Antibody Fv variants against a halobacterial output domain

Target, Halobacterial output domain-containing protein from Halobacteria (possibly one domain of it): MSSAPTGHGSSTDLVVELVETLEAAGLDRDEYRLYDYVDVEALEQLLTDSNSDIEVRVTVAGVQIAVTPTGVDVLQDGSASTSE

Starting Fv (heavy chain H: and light chain L:, each numbered sequentially): VH: EVQLLESGGGLVQPGGSLRLSCAASGFTLSDYSMSWVRQAPGKGLEWVSSIRRYGDRIYYADSVKGRFTISRDNSKNTLYLQMNSLRAEDTAVYYCARLNQDEGQPGKPMDVWGQGTTVTVSS VL: QAVLTQPASLSASPGASASLTCTLRSGINVGKSMIYWYQQKPGSPPQYLLRYLRDSNKQQGSGVPSRFSGSKDASANAGILLISGLQSEDEADYYCMIWHSKSYVFGGGTKLTVL

Here is the predicted structure of the unmutated complex.
Amino acid sequence: MSSAPTGHGSSTDLVVELVETLEAAGLDRDEYRLYDYVDVEALEQLLTDSNSDIEVRVTVAGVQIAVTPTGVDVLQDGSASTSE
Amino acid sequence: EVQLLESGGGLVQPGGSLRLSCAASGFTLSDYSMSWVRQAPGKGLEWVSSIRRYGDRIYYADSVKGRFTISRDNSKNTLYLQMNSLRAEDTAVYYCARLNQDEGQPGKPMDVWGQGTTVTVSS
Amino acid sequence: QAVLTQPASLSASPGASASLTCTLRSGINVGKSMIYWYQQKPGSPPQYLLRYLRDSNKQQGSGVPSRFSGSKDASANAGILLISGLQSEDEADYYCMIWHSKSYVFGGGTKLTVL
């Protein structure tokens, strides 16, 4: 009897969180292809291999997000470097 | 001229059924996500159901799930809402609305609305 | 608890400004949410006014005067519709809307009276 199927729970969880964050911000999942903007496997590895201080900023179809080990947030305009 | 025109409302007894239609003109209905939104007399707006432009995802409000079915007929450029097991609380004006999908920008507002069709559920 | 909460009514004088709030339930971060606003006059369907995510991601509806604008109050977890230079025709019901949990959700609406 084979063992239970293995999944990429962290990578799968990150994809779901990214998609849900972008949907709340007004981007339907058929308006972009996530992997055109971010290598989720590489991002997951970076987040798991780094200490808790890392923040990765990604722009998906005009929406800027910040990805940290604790979650995904929409970046606010208060940063001087977040024009566009 | 972009327009939406609802029809098929009327008086029906509890437990009854109705099918609402929303005829689209001036645009191809299957190019857009579409919604049904209702408004009970003297009350606010309540979202009922949406269908994505590709037809691959359909969403329902919890209050209608299992009783209402959204569909469309591309050859007639018409959106439908099949309403079964109707209840008094389903009494409302029913609007259809087009969801505008701006290329490359976030946001999907309901930018075109019909004038509505009235459904009354009473014994 | 309601997903979106709006005050039932608000009054303001012609020429003044009105600030209409749309408070999101605890656990839904207003900073992550595109907030849509609609106007409805008696006997008419709603009309789209504008949407606001942040200053760099917002849109005015077609034909909507620039005196209508959106913003957010993060400390109150609320979207805001600001109407400046109030005119008598601004007397209407105003609804906010978000996408949440695979649903569009409307607020209860605010009746704005211009007196």

All structures and binding effects described here are computed predictions, and none has been measured.

Mutant 1. L:N57D is far inferior to the starting design by the score. L:Asn57, in CDR-L2, hydrogen-bonds to the backbone of target Gly62, whereas with aspartate the model cannot place the Fv reliably. The two side chains are similar in size, so the likely cause is the exchange of a hydrogen-bond donor for a negative charge. The starting design remains the current lead.

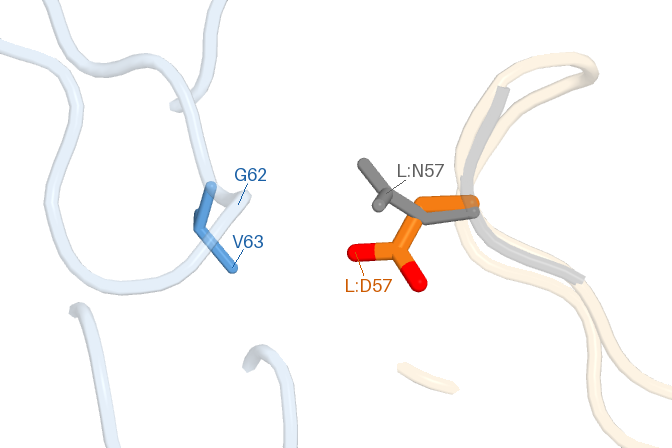
L:N57D overlaid on the earlier pose near target Gly62 and Val63, with the old side chain gray, the new one orange and target residues blue. The close-ups each come from a single predicted structure, whose polar contacts are dashed; a bond that most other predictions lack is treated as absent in the text.

Mutant 2. H:R52S + H:Y54R + L:M34Y is much less likely to bind than the current lead, by the model. In the lead, H:Arg52 of CDR-H2 forms a salt bridge with target Asp28, and H:Tyr54 grazes target Asp30. L:Met34 of CDR-L1 makes a backbone hydrogen bond with target Ala24 and rests against Ala25. No dependable complex emerges, so the lost charge pair cannot be weighed against the added bulk beside the helix.

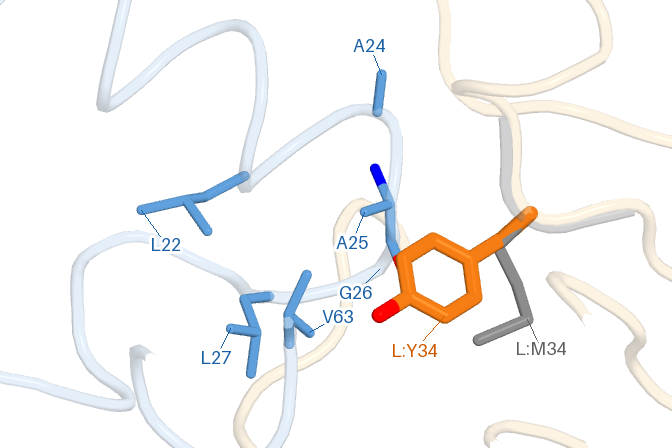
L:M34Y overlaid on the earlier pose, near target Ala24, Ala25 and Gly26.

Mutant 3. By the score, H:E103G + L:K32R + L:M34I is far inferior. H:Glu103 in CDR-H3 has no stable contact to lose. L:Lys32 has several: hydrogen bonds to the backbone of target Ala25 and Val72, packing against Asp73 and Val74, and a salt bridge with Asp73. The mutant's placement is uncertain, but arginine's broader head or isoleucine's branching could disturb the fit of CDR-L1.

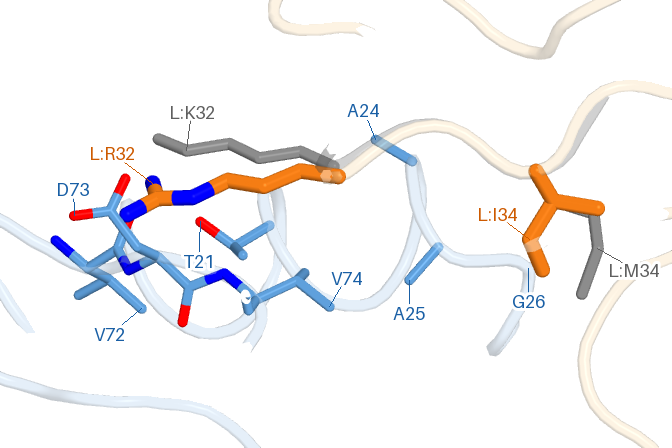
L:K32R and L:M34I on the earlier pose, with target Ala24, Ala25 and Val72 to Val74.

Mutant 4. L:M34A + L:R54T + L:D55E is far superior by the score and becomes the current lead. L:Ala34 keeps methionine's contacts with target Ala24 and Ala25. L:Arg54 reaches target Gln64, the Leu75 backbone and Asp77, forming a salt bridge with the last, while threonine only skims Val74 to Asp77. L:Glu55 keeps the backbone hydrogen bond to target Asp77 without aspartate's close approach of like charges. Elsewhere, L:Lys32 loses its salt bridge and L:Leu53 leaves target Val63. These losses do not explain a gain. Reduced crowding or repulsion in CDR-L2 might, but no substitution is isolated.

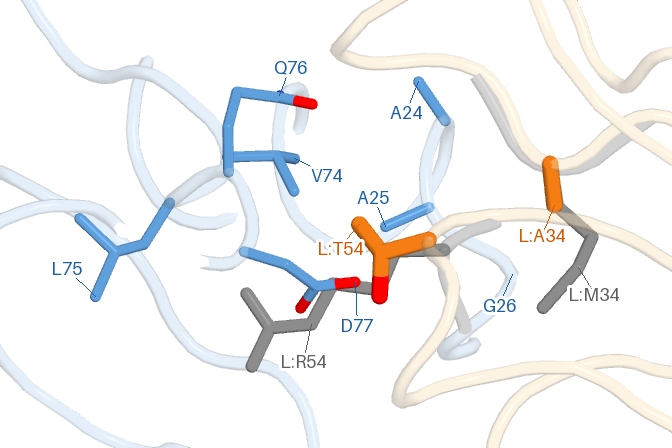
L:R54T and L:M34A with target Ala24 to Gly26 and Val74 to Asp77.

Mutant 5. With L:G31T + L:A34Q + L:L53V, binding is much less likely by the model. The lead has L:Gly31 bonded through its backbone to target Gln76, L:Ala34 against target Ala24 and Ala25, and L:Leu53 spanning target Ala25 and Val74. The mutant has no trustworthy docked structure. A polar glutamine and a shorter valine may both suit this nonpolar patch poorly.

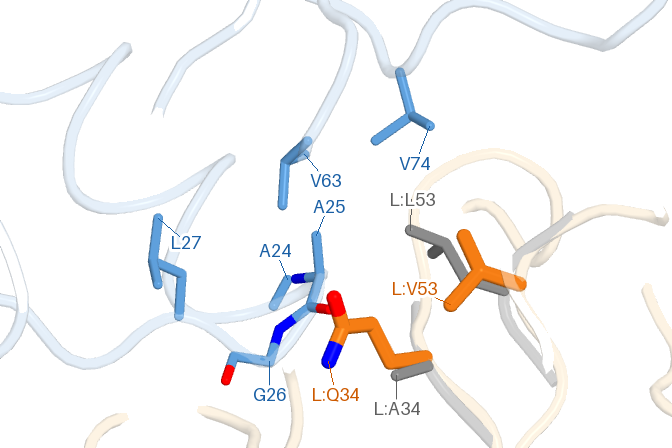
L:A34Q and L:L53V superposed on the earlier pose, near target Ala24, Ala25 and Val74.

Mutant 6. L:A34I + L:L53Y + L:T54R comes out far inferior by the score. L:Ala34 and L:Leu53 both lie against target Ala25 in the lead, and L:Thr54 lightly touches target Val74 to Asp77. All three replacements are larger, which suggests crowding, although the model offers no reliable arrangement in which to check.

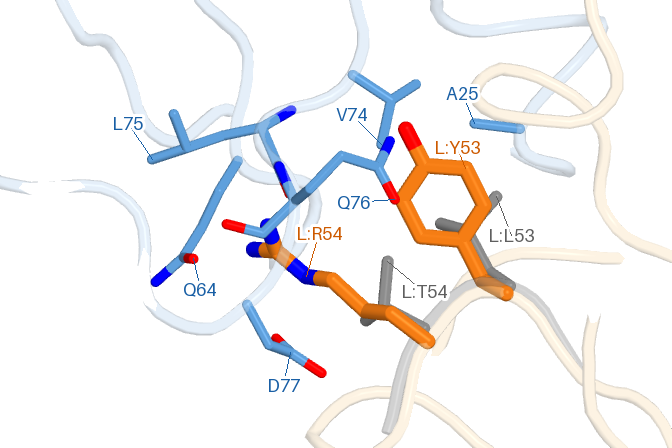
L:T54R and L:L53Y on the earlier pose, with target Ala25, Gln64 and Val74 to Asp77.

Mutant 7. The model rates H:R52Y + H:P106Q + L:K32W much less likely to bind. The substitutions remove the charge that H:Arg52 offers target Asp28, put a polar group where H:Pro106 meets target Leu27 and Val63, and replace the lysine that bonds to the target Val72 backbone. Any of these could explain why the Fv finds no convincing position.

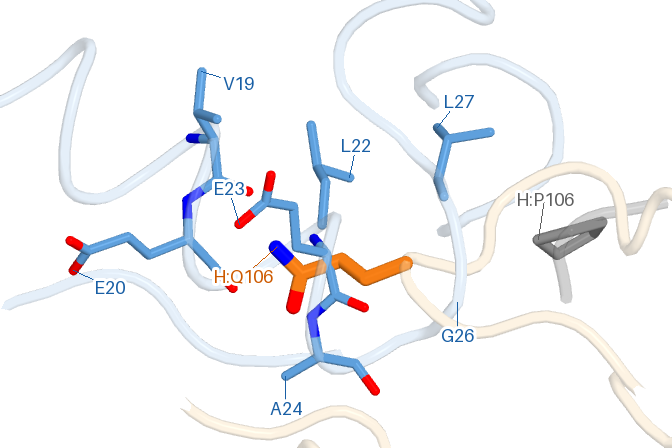
H:P106Q overlaid on the earlier pose, near target Leu22, Glu23, Gly26 and Leu27.

Mutant 8. H:P106V + L:G31L + L:L53V is far inferior to the current lead by the score. H:Val106 keeps target Val63 but trades Leu27 for Gly26. L:Leu31 retains the backbone bond to target Gln76 and adds packing there. L:Val53 hardly reaches target Ala25 and Val74, and L:Asn57 loses its bond to target Gly62. Poorer nonpolar contact and that missing bond plausibly outweigh the added packing.

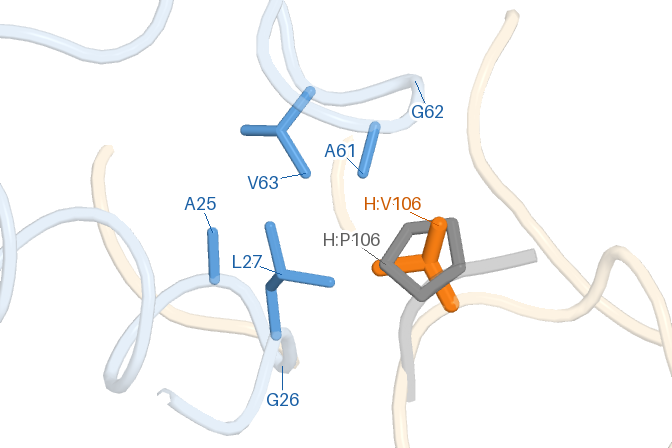
H:P106V with target Gly26, Leu27, Gly62 and Val63.

Mutant 9. H:R52Y + H:R57H + L:G31T is about level by the score and is not carried forward. H:Tyr52 gives up the salt bridge but lies against target Asp28 and Asp30. H:His57 keeps arginine's contact with target Arg29 and adds Asp30. L:Thr31 preserves the bond to target Gln76 and also leans on it, while L:Lys32 slips off target Val74. New packing may offset the lost charge pair. The result suggests that H:R52Y is not the main trouble in mutant 7.

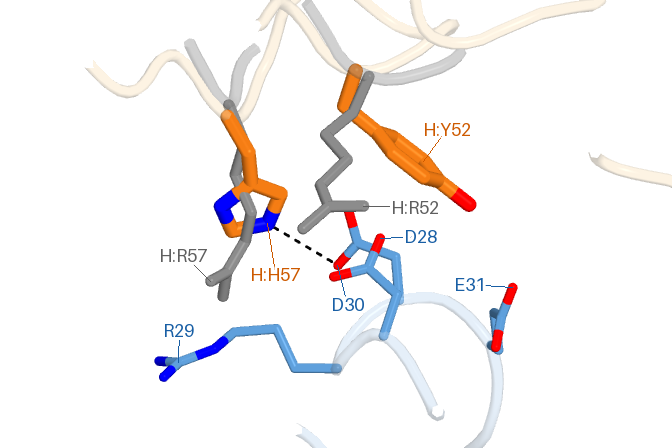
H:R52Y and H:R57H beside target Asp28 to Glu31.

Mutant 10. By the model, H:Q101N + L:K32R + L:T54R is much less likely to bind. Asparagine shortens H:Gln101, which rests on target Glu31. The arginines enlarge L:Lys32 beside target Val72 to Val74 and L:Thr54 near target Asp77. No credible complex results. Both arginines also occur in earlier inferior mutants, which casts suspicion on them without isolating either.

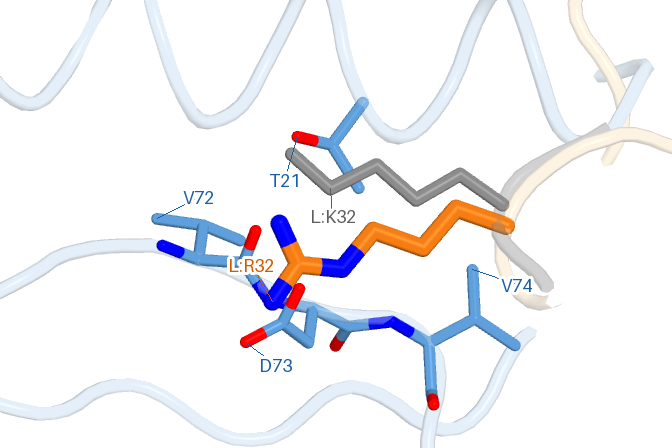
L:K32R superposed on the earlier pose, with target Thr21 and Val72 to Val74.

Mutant 11. H:R52G + L:S33R + L:T54I is inferior by the score. H:Gly52 loses both the packing and the salt bridge with target Asp28. L:Arg33 settles against target Ala24 and L:Ile54 against target Gln76 and Asp77, where the old residues only brush. H:Arg57 gains target Asp30, and L:Lys32 regains its salt bridge with target Asp73 while leaving Val74. The missing side chain at H:52 may cost more than these additions return.

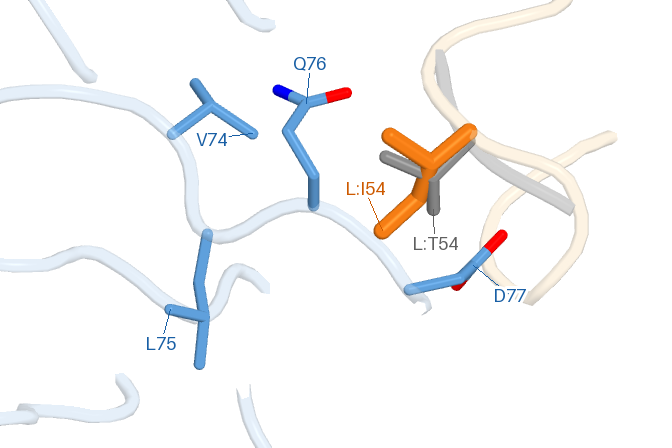
L:T54I beside target Val74 to Asp77.

Mutant 12. L:A34M is superior by the score, making this mutant the current lead. The restored methionine has the same backbone bond to target Ala24 and contact with Ala25 as alanine, and L:Thr54 now packs against target Gln76. A longer, flexible nonpolar chain may fit the end of the helix more snugly. By inference, the gain in mutant 4 comes from its CDR-L2 substitutions.

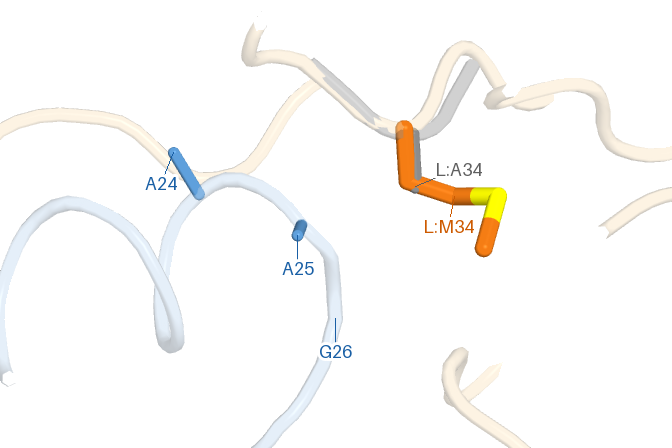
L:A34M with target Ala24, Ala25 and Gly26.

Mutant 13. L:M34F + L:T54S + L:E55D makes binding much less likely, by the model. In the lead, L:Met34 meets target Ala24 and Ala25, L:Thr54 touches target Gln76 and hydrogen-bonds to Asp77, and L:Glu55 also engages that aspartate. The mutant cannot be docked with confidence. A rigid ring beside the helix is a plausible cause, as in mutant 2, but the shortened CDR-L2 side chains may contribute.

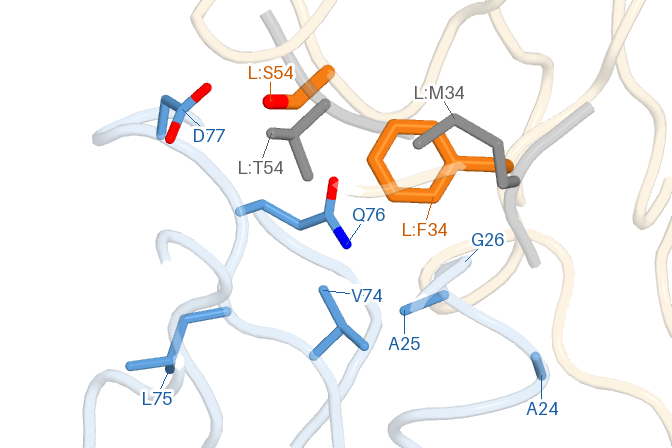
L:M34F and L:T54S on the earlier pose, near target Ala24, Ala25, Gln76 and Asp77.

Mutant 14. H:P106L + L:Y36F + L:S56V proves far inferior by the score. H:Pro106 covers target Gly26, Leu27 and Val63, of which leucine keeps only Val63. L:Phe36 loses tyrosine's faint contact with target Gly26, and L:Val56 loses serine's backbone and side-chain hydrogen bonds to target Asp77. The losses in CDR-H3 and CDR-L2 probably both matter.

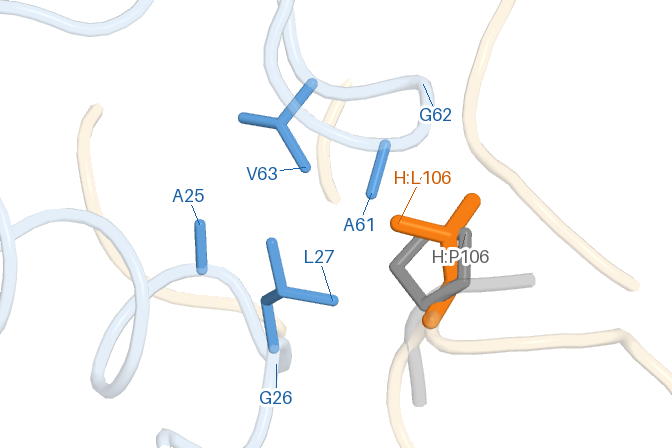
H:P106L with target Gly26, Leu27 and Val63.

Mutant 15. L:M34I is less likely to bind than the current lead, by the model. Isoleucine keeps the contacts with target Ala24 and Ala25, and H:Arg52 even gains packing and a salt bridge with target Asp30, so the contacts do not explain the decline. Branching next to the hydrogen-bonded backbone may fit less comfortably than methionine's unbranched chain.

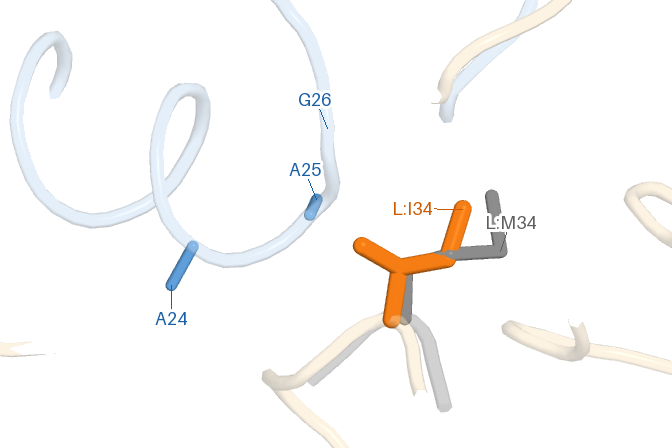
L:M34I beside target Ala24 to Gly26.

Mutant 16. H:R52F + L:S33Y + L:E55D is superior by the score and takes over as the current lead. H:Phe52 stays against target Asp28, and the salt bridge to that residue passes to H:Arg57. L:Tyr33 lies on target Ala24, which serine scarcely reaches. L:Asp55 keeps its backbone bond to target Asp77 but brings like charges close again. H:Gln101 gains contact with target Glu31, while L:Lys32 loses target Val74. Aromatic packing with a preserved charge pair could account for the gain, though the substitutions cannot be credited separately.

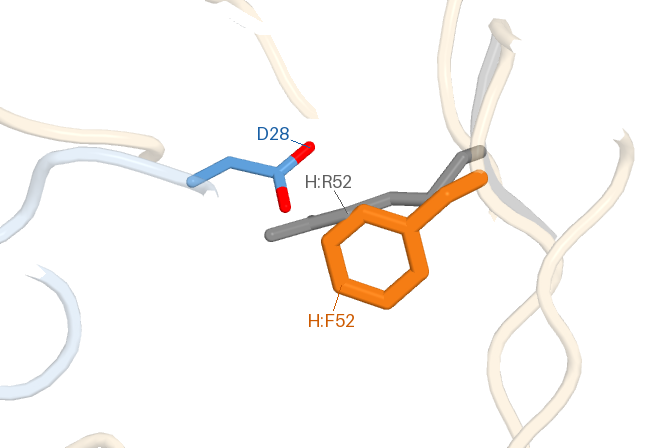
H:R52F beside target Asp28.

Mutant 17. By the score, H:R57Y + L:G31Y + L:Y36E is inferior. H:Tyr57 still rests on target Arg29 and Asp30 and avoids the like charge at Arg29, but forfeits salt bridges with Asp28 and Asp30. L:Tyr31 touches target Gln76 without glycine's backbone bond, and L:Glu36 loses the light contact with target Gly26. The lost polar interactions are the likeliest cause.

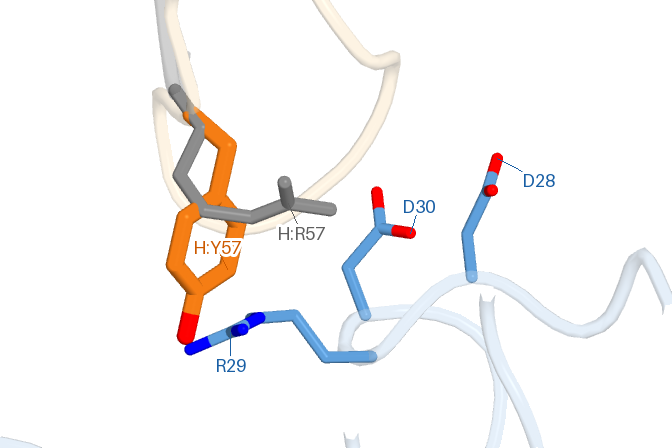
H:R57Y with target Asp28, Arg29 and Asp30.

Mutant 16 is the best design overall and is far superior to the start by the score. Its modelled interface is confident, and its net substitutions are H:R52F + L:S33Y + L:R54T.

Final sequence: VH: EVQLLESGGGLVQPGGSLRLSCAASGFTLSDYSMSWVRQAPGKGLEWVSSIFRYGDRIYYADSVKGRFTISRDNSKNTLYLQMNSLRAEDTAVYYCARLNQDEGQPGKPMDVWGQGTTVTVSS VL: QAVLTQPASLSASPGASASLTCTLRSGINVGKYMIYWYQQKPGSPPQYLLRYLTDSNKQQGSGVPSRFSGSKDASANAGILLISGLQSEDEADYYCMIWHSKSYVFGGGTKLTVL

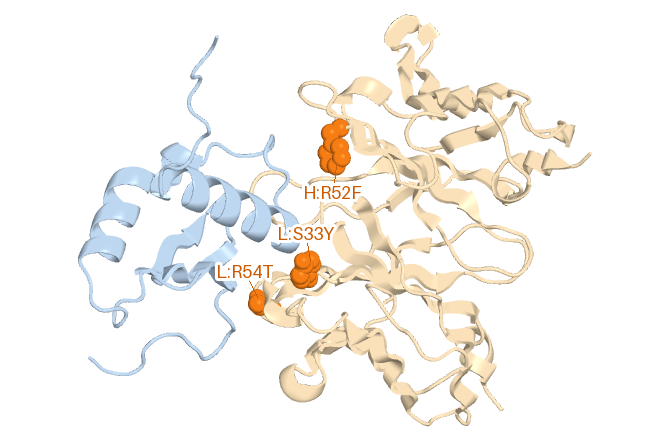
The final complex, with the target pale blue, the binder pale orange and side chains that differ from the start as orange spheres.

The predictions favor a binder that hydrogen-bonds to this target's exposed backbone. L:Met34, L:Lys32 and H:Gly107 pair their main chains with target Ala24, Ala25 and Gly26, while L:Lys32 also reaches target Val72 and L:Asn57 reaches target Gly62. Single substitutions give the firmest evidence: a neutral amide is preferred to an acid at L:57, and flexible methionine to alanine or isoleucine at L:34.

Combined substitutions support the rest more tentatively. The model favors compact H:Pro106 on target Leu27 and Val63, L:Leu53 across target Ala25 and Val74, and an aromatic L:33 over target Ala24. The target's acidic loop, with Asp28, Asp30 and Glu31, is matched by H:Arg53, H:Arg57 and H:Lys108, and accepts arginine or an aromatic ring at H:52. Near target Gln76 and Asp77, the predictions favor small residues: glycine or threonine at L:31, threonine at L:54 and serine at L:56. They argue against rings or glutamine at L:34, arginine at L:54, glycine at H:52, and replacing L:Lys32, L:Leu53 or H:Pro106. An extra salt bridge alone is no assurance of better predicted binding.